# Minibinder interface with a DUF3303 domain-containing protein

The target is a DUF3303 domain-containing protein from unclassified Gemmatimonadota.

Target sequence: MAHVVLEIWSTVADSERAAYMDRARERQAALQGLGVSYWIFERSDAPGEMVQYLEARDSARLEEARALVSQLPGEREILLHQLEL

Starting binder sequence: MAEPFARFDDLSPEMRELLLERMRTTRPVLNDDGEPVYAFRFIAPDSGRVVVIFARQVGDEFTFMAFEAEEQ

This is the structural model for those sequences.
């Protein structure tokens, strides 16, 4: 079964960074035990452009994780599927 | 279960050089096991689609997973 990734973009002002990181910690806690990887990066060439990745071994696991993270207004999602290398 | 990551030697020579160059200037994050993970995002010249490659470091070795955006 091919793995899947949900990519979630946000533009985060300096004044919003603490709230953004608090929500990220809540998401990380909510995702514990689901077998879903959760990573947060800031774009190196665009400060304030933040991306979160949810990586799961199949779509069912990813949809379960998506329901738990409660997508916020302004977040932009992209679904990606594993490429065979 | 099939291994989810490709090994470094499974990549084309051009891709290996690109990723090695990028890893020297990119800061990783740590996964739940404390292992460094990198994310590289680019537009595939063949398809025009967004591609993301995750590189995971275990000791001196790197393994890779690649993902491509769906067309709706």
């Amino acid at each position: 079964m091919a793995h899947v990734v949900l990519e979630i973009w946000s533009t985060v002002a300096d004044s919003e960074r603490a709230a953004y990181m608090d929500r990220a910690r809540e998401r990380q806690a909510a995702l514990q035990g689901l077998g879903v990887s959760y990573w947060i990066f800031e774009r190196s060439d665009a400060p304030g452009e933040m991306v979160q990745y949810l990586e799961a071994r199949d779509s069912a696991r990813l949809e379960e994780a998506r329901a738990l993270v409660s997508q916020l207004p302004g977040e932009r999602e992209i679904l990606l599927h594993q490429l065979e290398l | 279960m099939a291994e989810p990551f490709a090994r470094f030697d499974d990549l084309s020579p051009e891709m290996r050089e690109l990723l090695l160059e990028r890893m020297r200037t990119t800061r990783p994050v740590l996964n739940d096991d404390g292992e460094p993970v990198y994310a590289f995002r680019f537009i595939a010249p063949d398809s025009g689609r967004v591609v993301v490659i995750f590189a995971r470091q275990v000791g001196d070795e790197f393994t890779f997973m690649a993902f491509e955006a769906e067309e709706q």

All structures and outcomes here are computed predictions, not measurements.

## Strand 4 and the binder's N-terminus

Computed against the starting design, Phe67Tyr is negative for binding. In binder strand 4, Phe67 lies against target His3, Val4, Val5, Leu80, His81 and Gln82. Tyrosine adds a hydrogen bond to target Glu55 but loses Val4. The bond may not repay the cost of burying a hydroxyl.

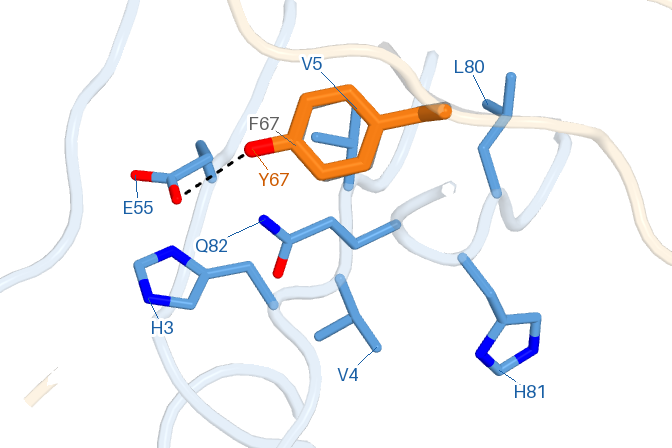
Phe67Tyr with target His3, Val4, Val5, Glu55 and Leu80 to Gln82; the old side chain is gray, the new one orange and target residues blue. Only one of the repeated predictions is pictured each time, with dashes for its possible hydrogen bonds; only those that persist from model to model count as bonds in the text.

With Pro4Gly installed, the binder is predicted to be superior, and the change is kept. This loop position only grazes target Gln82, and glycine also brushes His3. Binder Ile53 gains contact with target Leu85 as Ala6 loses it, and binder Met65 reaches target Glu55. A freer backbone may let the interface settle.

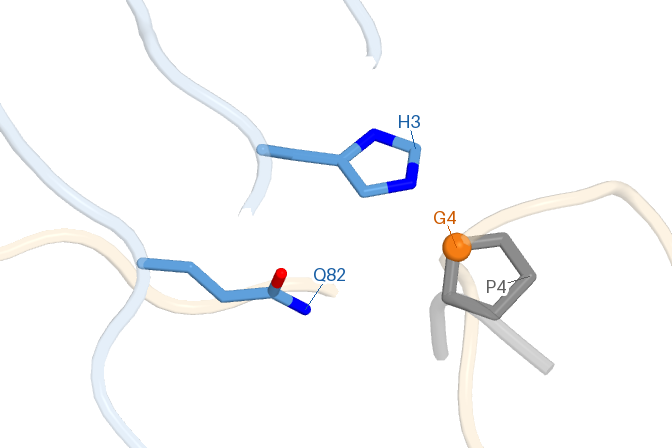
Pro4Gly with target His3 and Gln82.

The binding outlook for Met65His is strongly negative. The strand 4 methionine rests against target His3 and Glu55. Histidine hydrogen-bonds to Glu55 and Gln82, but binder Leu11, Ile53 and Phe64 all lose target Leu85. The rigid polar ring may form its bonds at the expense of nonpolar packing elsewhere.

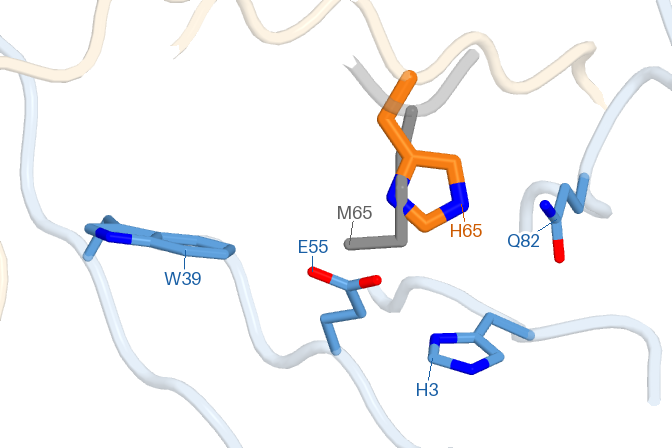
Met65His with target His3, Trp39, Glu55 and Gln82.

## Around target Phe41, Leu85 and Gln28

For Leu11Gly with Ala39Gly, the call is that predicted binding falls sharply. Binder loop residue Leu11 covers target Leu85, and Ala39 in strand 2 meets target Phe41. The glycines hardly reach either, and binder Glu70 loses its backbone hydrogen bond to target Leu79. Lost packing and a looser strand could both contribute.

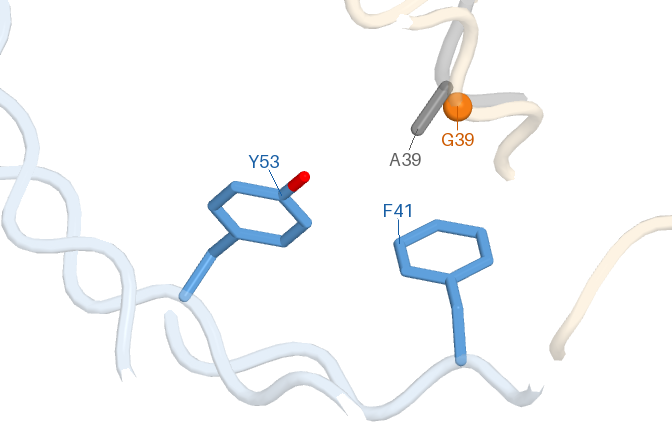
Ala39Gly with target Phe41 and Tyr53.

Phe64Tyr is predicted to bind better than the best design so far and is carried forward. Both rings sit against target Leu85 from strand 4, while binder Glu70 loses some contact with target Leu79. The hydroxyl finds no target partner, so the contacts do not explain the gain.

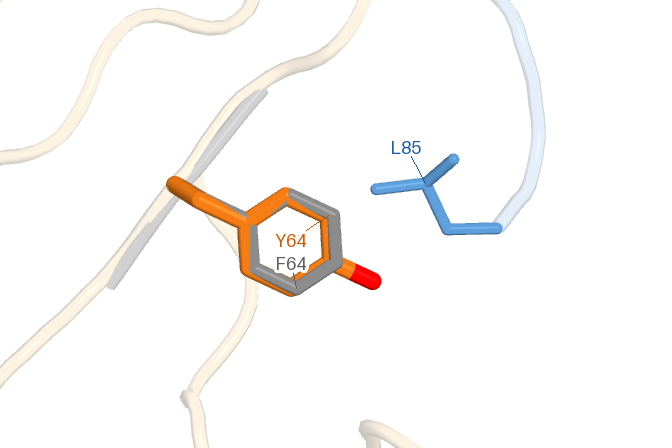
Phe64Tyr with target Leu85.

The computed effect of Asp32Gln with Met65Arg is strongly negative for binding. Binder Asp32, in a loop, hydrogen-bonds to target Gln28; its replacement only skims the target's Gln32. Binder Arg65 gains a hydrogen bond to target His3 and a salt bridge to Glu55. As with histidine, new polar bonds at position 65 accompany a poorer result, though the loop change may share the blame.

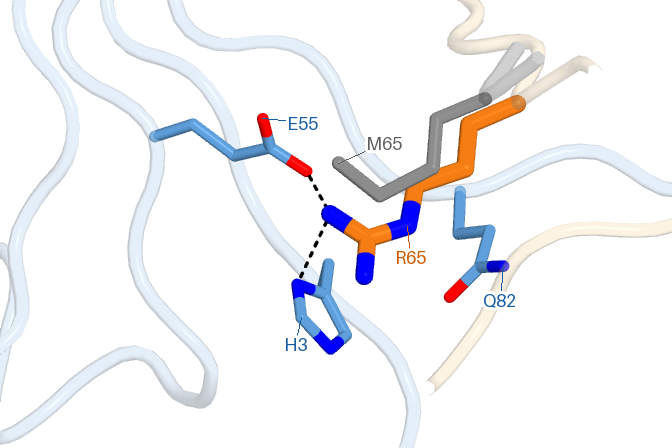
Met65Arg with target His3, Glu55 and Gln82.

With Val37Ile and Val58Ile installed, the binder is predicted to be about equivalent, and neither is kept. Position 37 in strand 2 touches target Trp39 with either side chain, while position 58 in strand 3 has no lasting target contact. The extra carbons seem to find nothing new to cover.

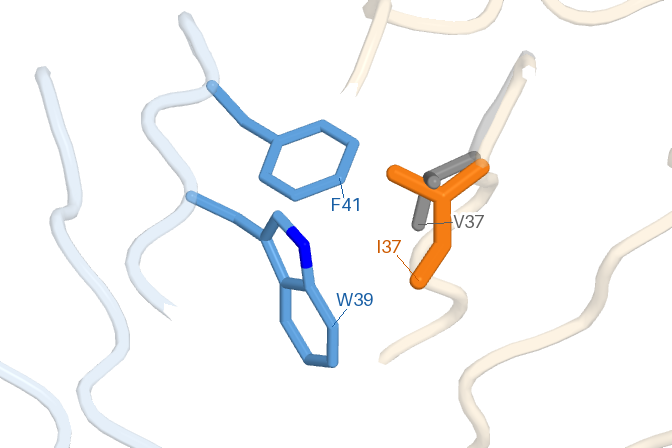
Val37Ile with target Trp39 and Phe41.

The outlook for Asp32Glu with Tyr38Met is likely negative for binding. Glutamate keeps the charge but loses the hydrogen bond to target Gln28, suggesting that aspartate's shorter reach matters. Position 38 in strand 2 is marginal to target Phe41 before and after, but its contribution cannot be separated.

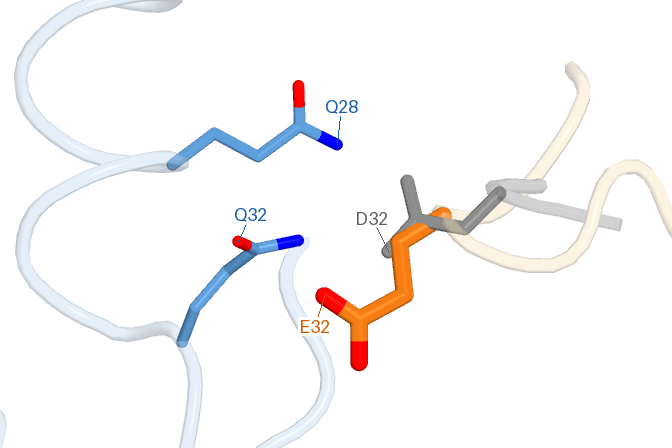
Asp32Glu with target Gln28 and Gln32.

## The binder's sheet, from strand 2 to strand 4

For Ile53Val, predicted binding is down. Both strand 3 side chains make only light contact with target Leu85. Binder Met15 and Leu19 now reach Leu85, but Arg41 loses packing with target Glu7 and Trp9, and Ala69 leaves target Leu80. The smaller residue may shift how the sheet sits.

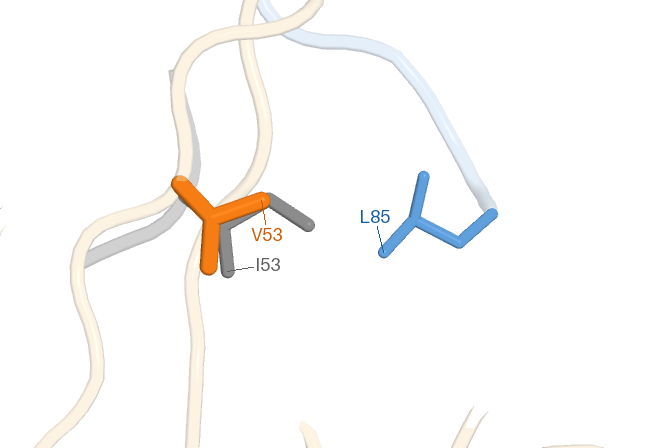
Ile53Val with target Leu85.

Against the best design so far, Tyr64Ile is modelled as far worse. Isoleucine still meets target Leu85, so the contacts offer no clear cause. A flat aromatic ring may fill this site, or support the binder's fold, better than a branched chain.

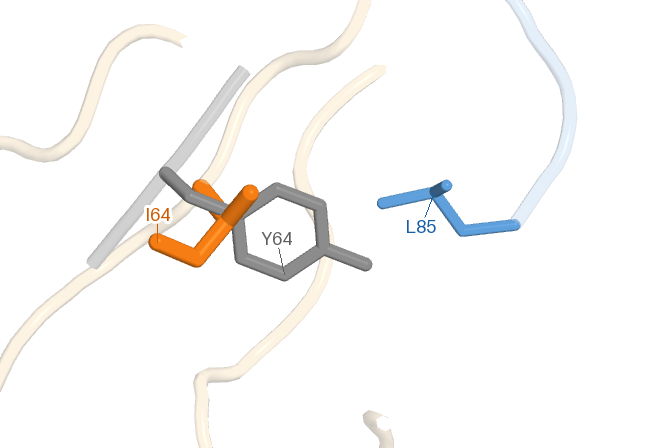
Tyr64Ile with target Leu85.

Ile53Thr with Phe54Leu computes as negative for binding. Binder Thr53 drifts from target Leu85. Its strand 3 neighbor Phe54 spans target Val5, Trp39 and Tyr53, and leucine no longer reaches Val5. Binder Arg41 again loses packing, and Val51 leaves target Leu83. Either change could be responsible, since each removes nonpolar surface.

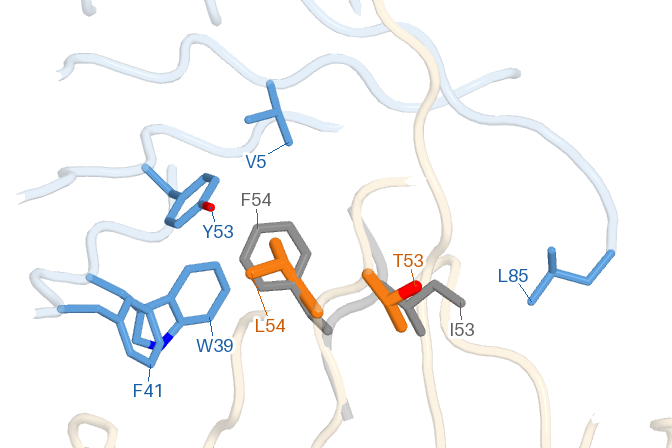
Phe54Leu and Ile53Thr with target Val5, Trp39, Phe41, Tyr53 and Leu85.

With Phe54Arg and Tyr64Trp installed, the binder is expected to be far inferior. The complex cannot be modelled reliably, so the new contacts are unknown. Arginine would bring a charge into the nonpolar patch at target Val5, Trp39 and Tyr53, and tryptophan might crowd target Leu85.

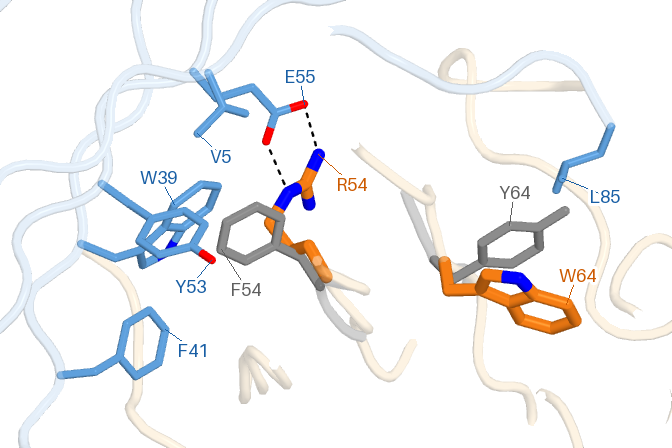
Phe54Arg and Tyr64Trp with target Val5, Trp39, Tyr53 and Leu85.

The binding outlook for Phe54Val with Tyr64Leu is strongly negative. Binder Val54 holds only target Trp39, giving up Val5 and Tyr53. Binder Leu64 scarcely reaches target Leu85, which also loses binder Leu11. Removing both rings probably leaves both patches underfilled.

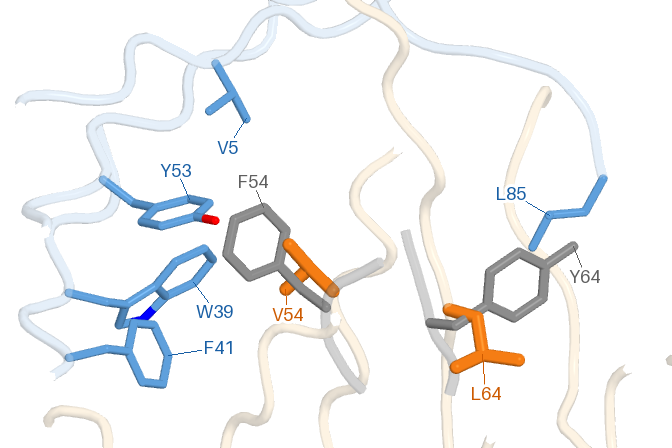
Phe54Val and Tyr64Leu with target Val5, Trp39, Tyr53 and Leu85.

The call for Arg41Lys with Glu70Ile is lower predicted binding. In strand 2, Arg41 forms a salt bridge with target Glu7 and lies against Trp9; lysine loses the bridge and only brushes the ring. Binder loop residue Ile70 keeps target His81 and adds packing and a backbone hydrogen bond with Leu79, while binder Glu68 and Ala69 lose packing. The missing bridge is a plausible but unisolated cause.

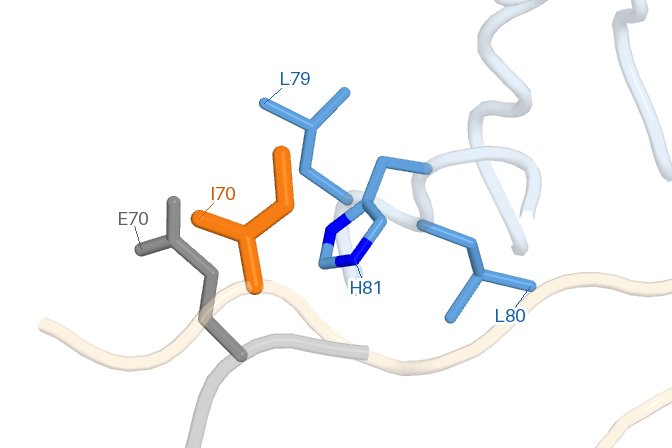
Glu70Ile with target Leu79, Leu80 and His81.

Val50Thr with Tyr64Leu is predicted to be far worse than the best design so far. Position 50 in strand 3 stays at the fringe of target Leu80, and binder Leu64 still contacts target Leu85. The contacts explain little, but the result resembles Tyr64Ile and fits a preference for a ring at 64.

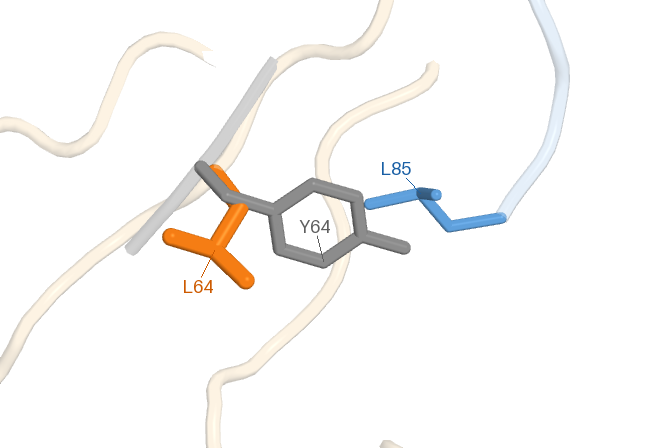
Tyr64Leu with target Leu85.

The computed outcome of Phe54Met with Phe67Ala is negative for binding. Methionine keeps the phenylalanine's target partners and adds Glu55. Alanine retains target Val5 and Leu80 but loses His3, Val4, His81 and Gln82. That points toward position 67, although neither change is tested alone.

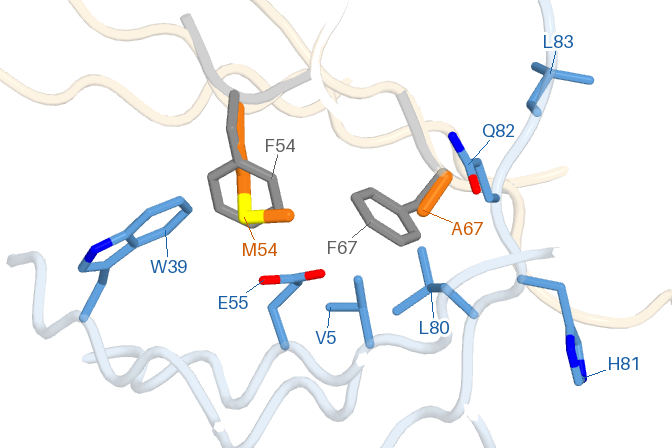
Phe67Ala and Phe54Met with target Val5, Trp39, Glu55 and Leu80 to Leu83.

## The Trp39 patch and the binder's periphery

With Phe5Trp and Met15Leu installed, the binder is predicted to be superior, and both are kept. Binder loop position 5 meets target Trp39 with either ring. In helix 1, Leu15 just reaches target Leu85, where methionine has no stable contact. The larger ring or a better-packed helix may help, despite binder Arg41 and Ala66 losing some packing.

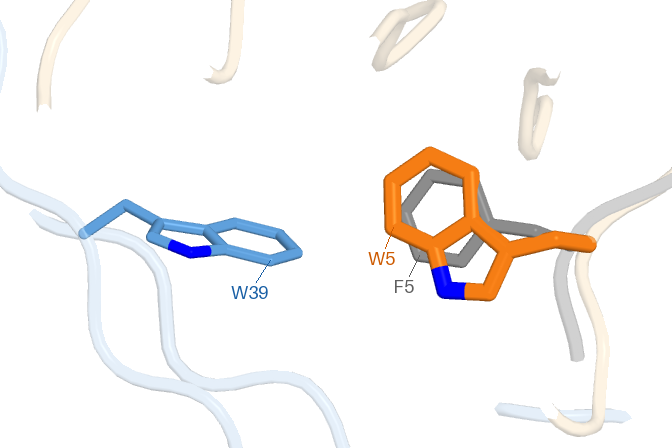
Phe5Trp with target Trp39.

The binding outlook for Arg56Leu with Phe62Leu is likely positive, and both are carried forward. Neither position, in strands 3 and 4 respectively, keeps contact with the target before or after. Any benefit is presumably indirect, perhaps through the binder's own fold.

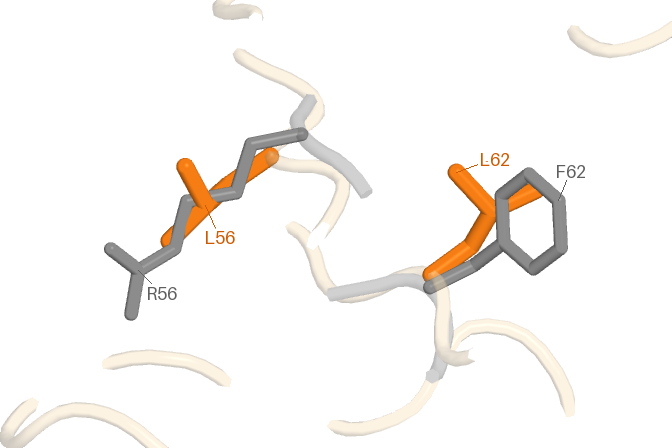
Arg56Leu and Phe62Leu, with no target residue close enough to draw.

For Val37Ala, the call is that predicted binding drops. Valine rests on target Trp39, whereas alanine only grazes Trp39 and Phe41. Binder Ala39 gains target Tyr53, apparently without compensating. Since isoleucine seems tolerated, position 37 probably needs at least valine's bulk.

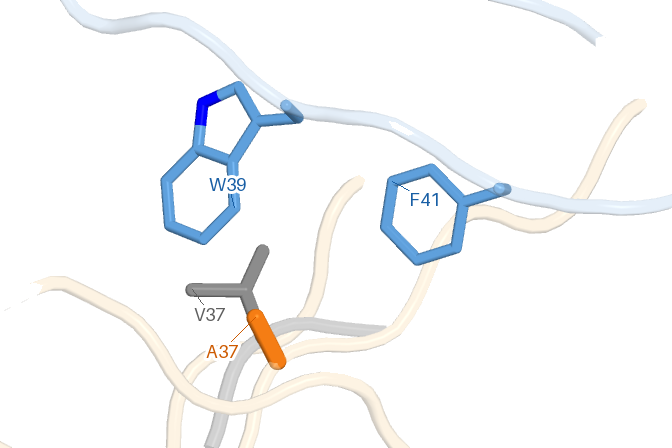
Val37Ala with target Trp39 and Phe41.

## The complete interface

The best design overall carries Pro4Gly, Phe5Trp, Met15Leu, Arg56Leu, Phe62Leu and Phe64Tyr. It is predicted to bind far better than the start, with a confidently modelled interface.

Final binder sequence: MAEGWARFDDLSPELRELLLERMRTTRPVLNDDGEPVYAFRFIAPDSGRVVVIFALQVGDELTYMAFEAEEQ

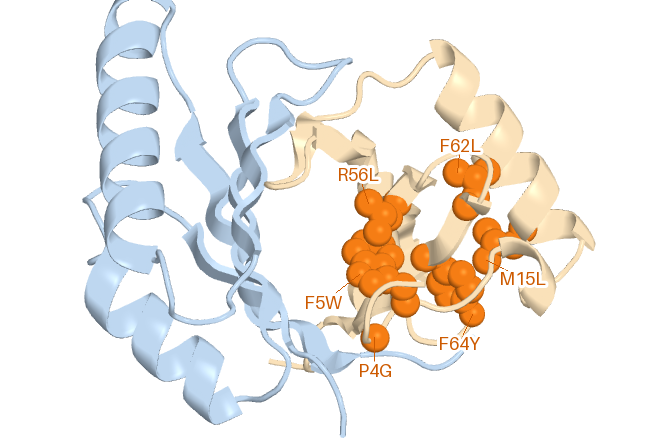
The final complex, with the target pale blue, the binder pale orange and side chains that differ from the start as orange spheres.

The predictions favor a binder that pairs with the target's edge strand and covers the adjoining nonpolar face. Binder Ala66, Glu68 and Glu70 make backbone hydrogen bonds to target Leu83, His81 and Leu79. Beside them, phenylalanine suits binder position 67, over target Val5 and Leu80, and methionine suits 65, by target His3 and Glu55.

On the face, the favored design places Phe54 over target Val5, Trp39 and Tyr53, with Trp5 and Val37 also against Trp39 and Ala39 against Phe41. Target Leu85 is best served by binder Tyr64, supported by Leu11 and Ile53. Glycine is preferred to proline at binder position 4. Binder Arg41, bridging to target Glu7, and Asp32, near target Gln28, look worth keeping, though their evidence comes from paired changes.

The predictions argue against aliphatic residues at binder position 64, smaller side chains at 37 and 53 and, less directly, losing the rings at 54 and 67. They also discourage trading nonpolar packing at 65 or 67 for polar bonds to target Glu55.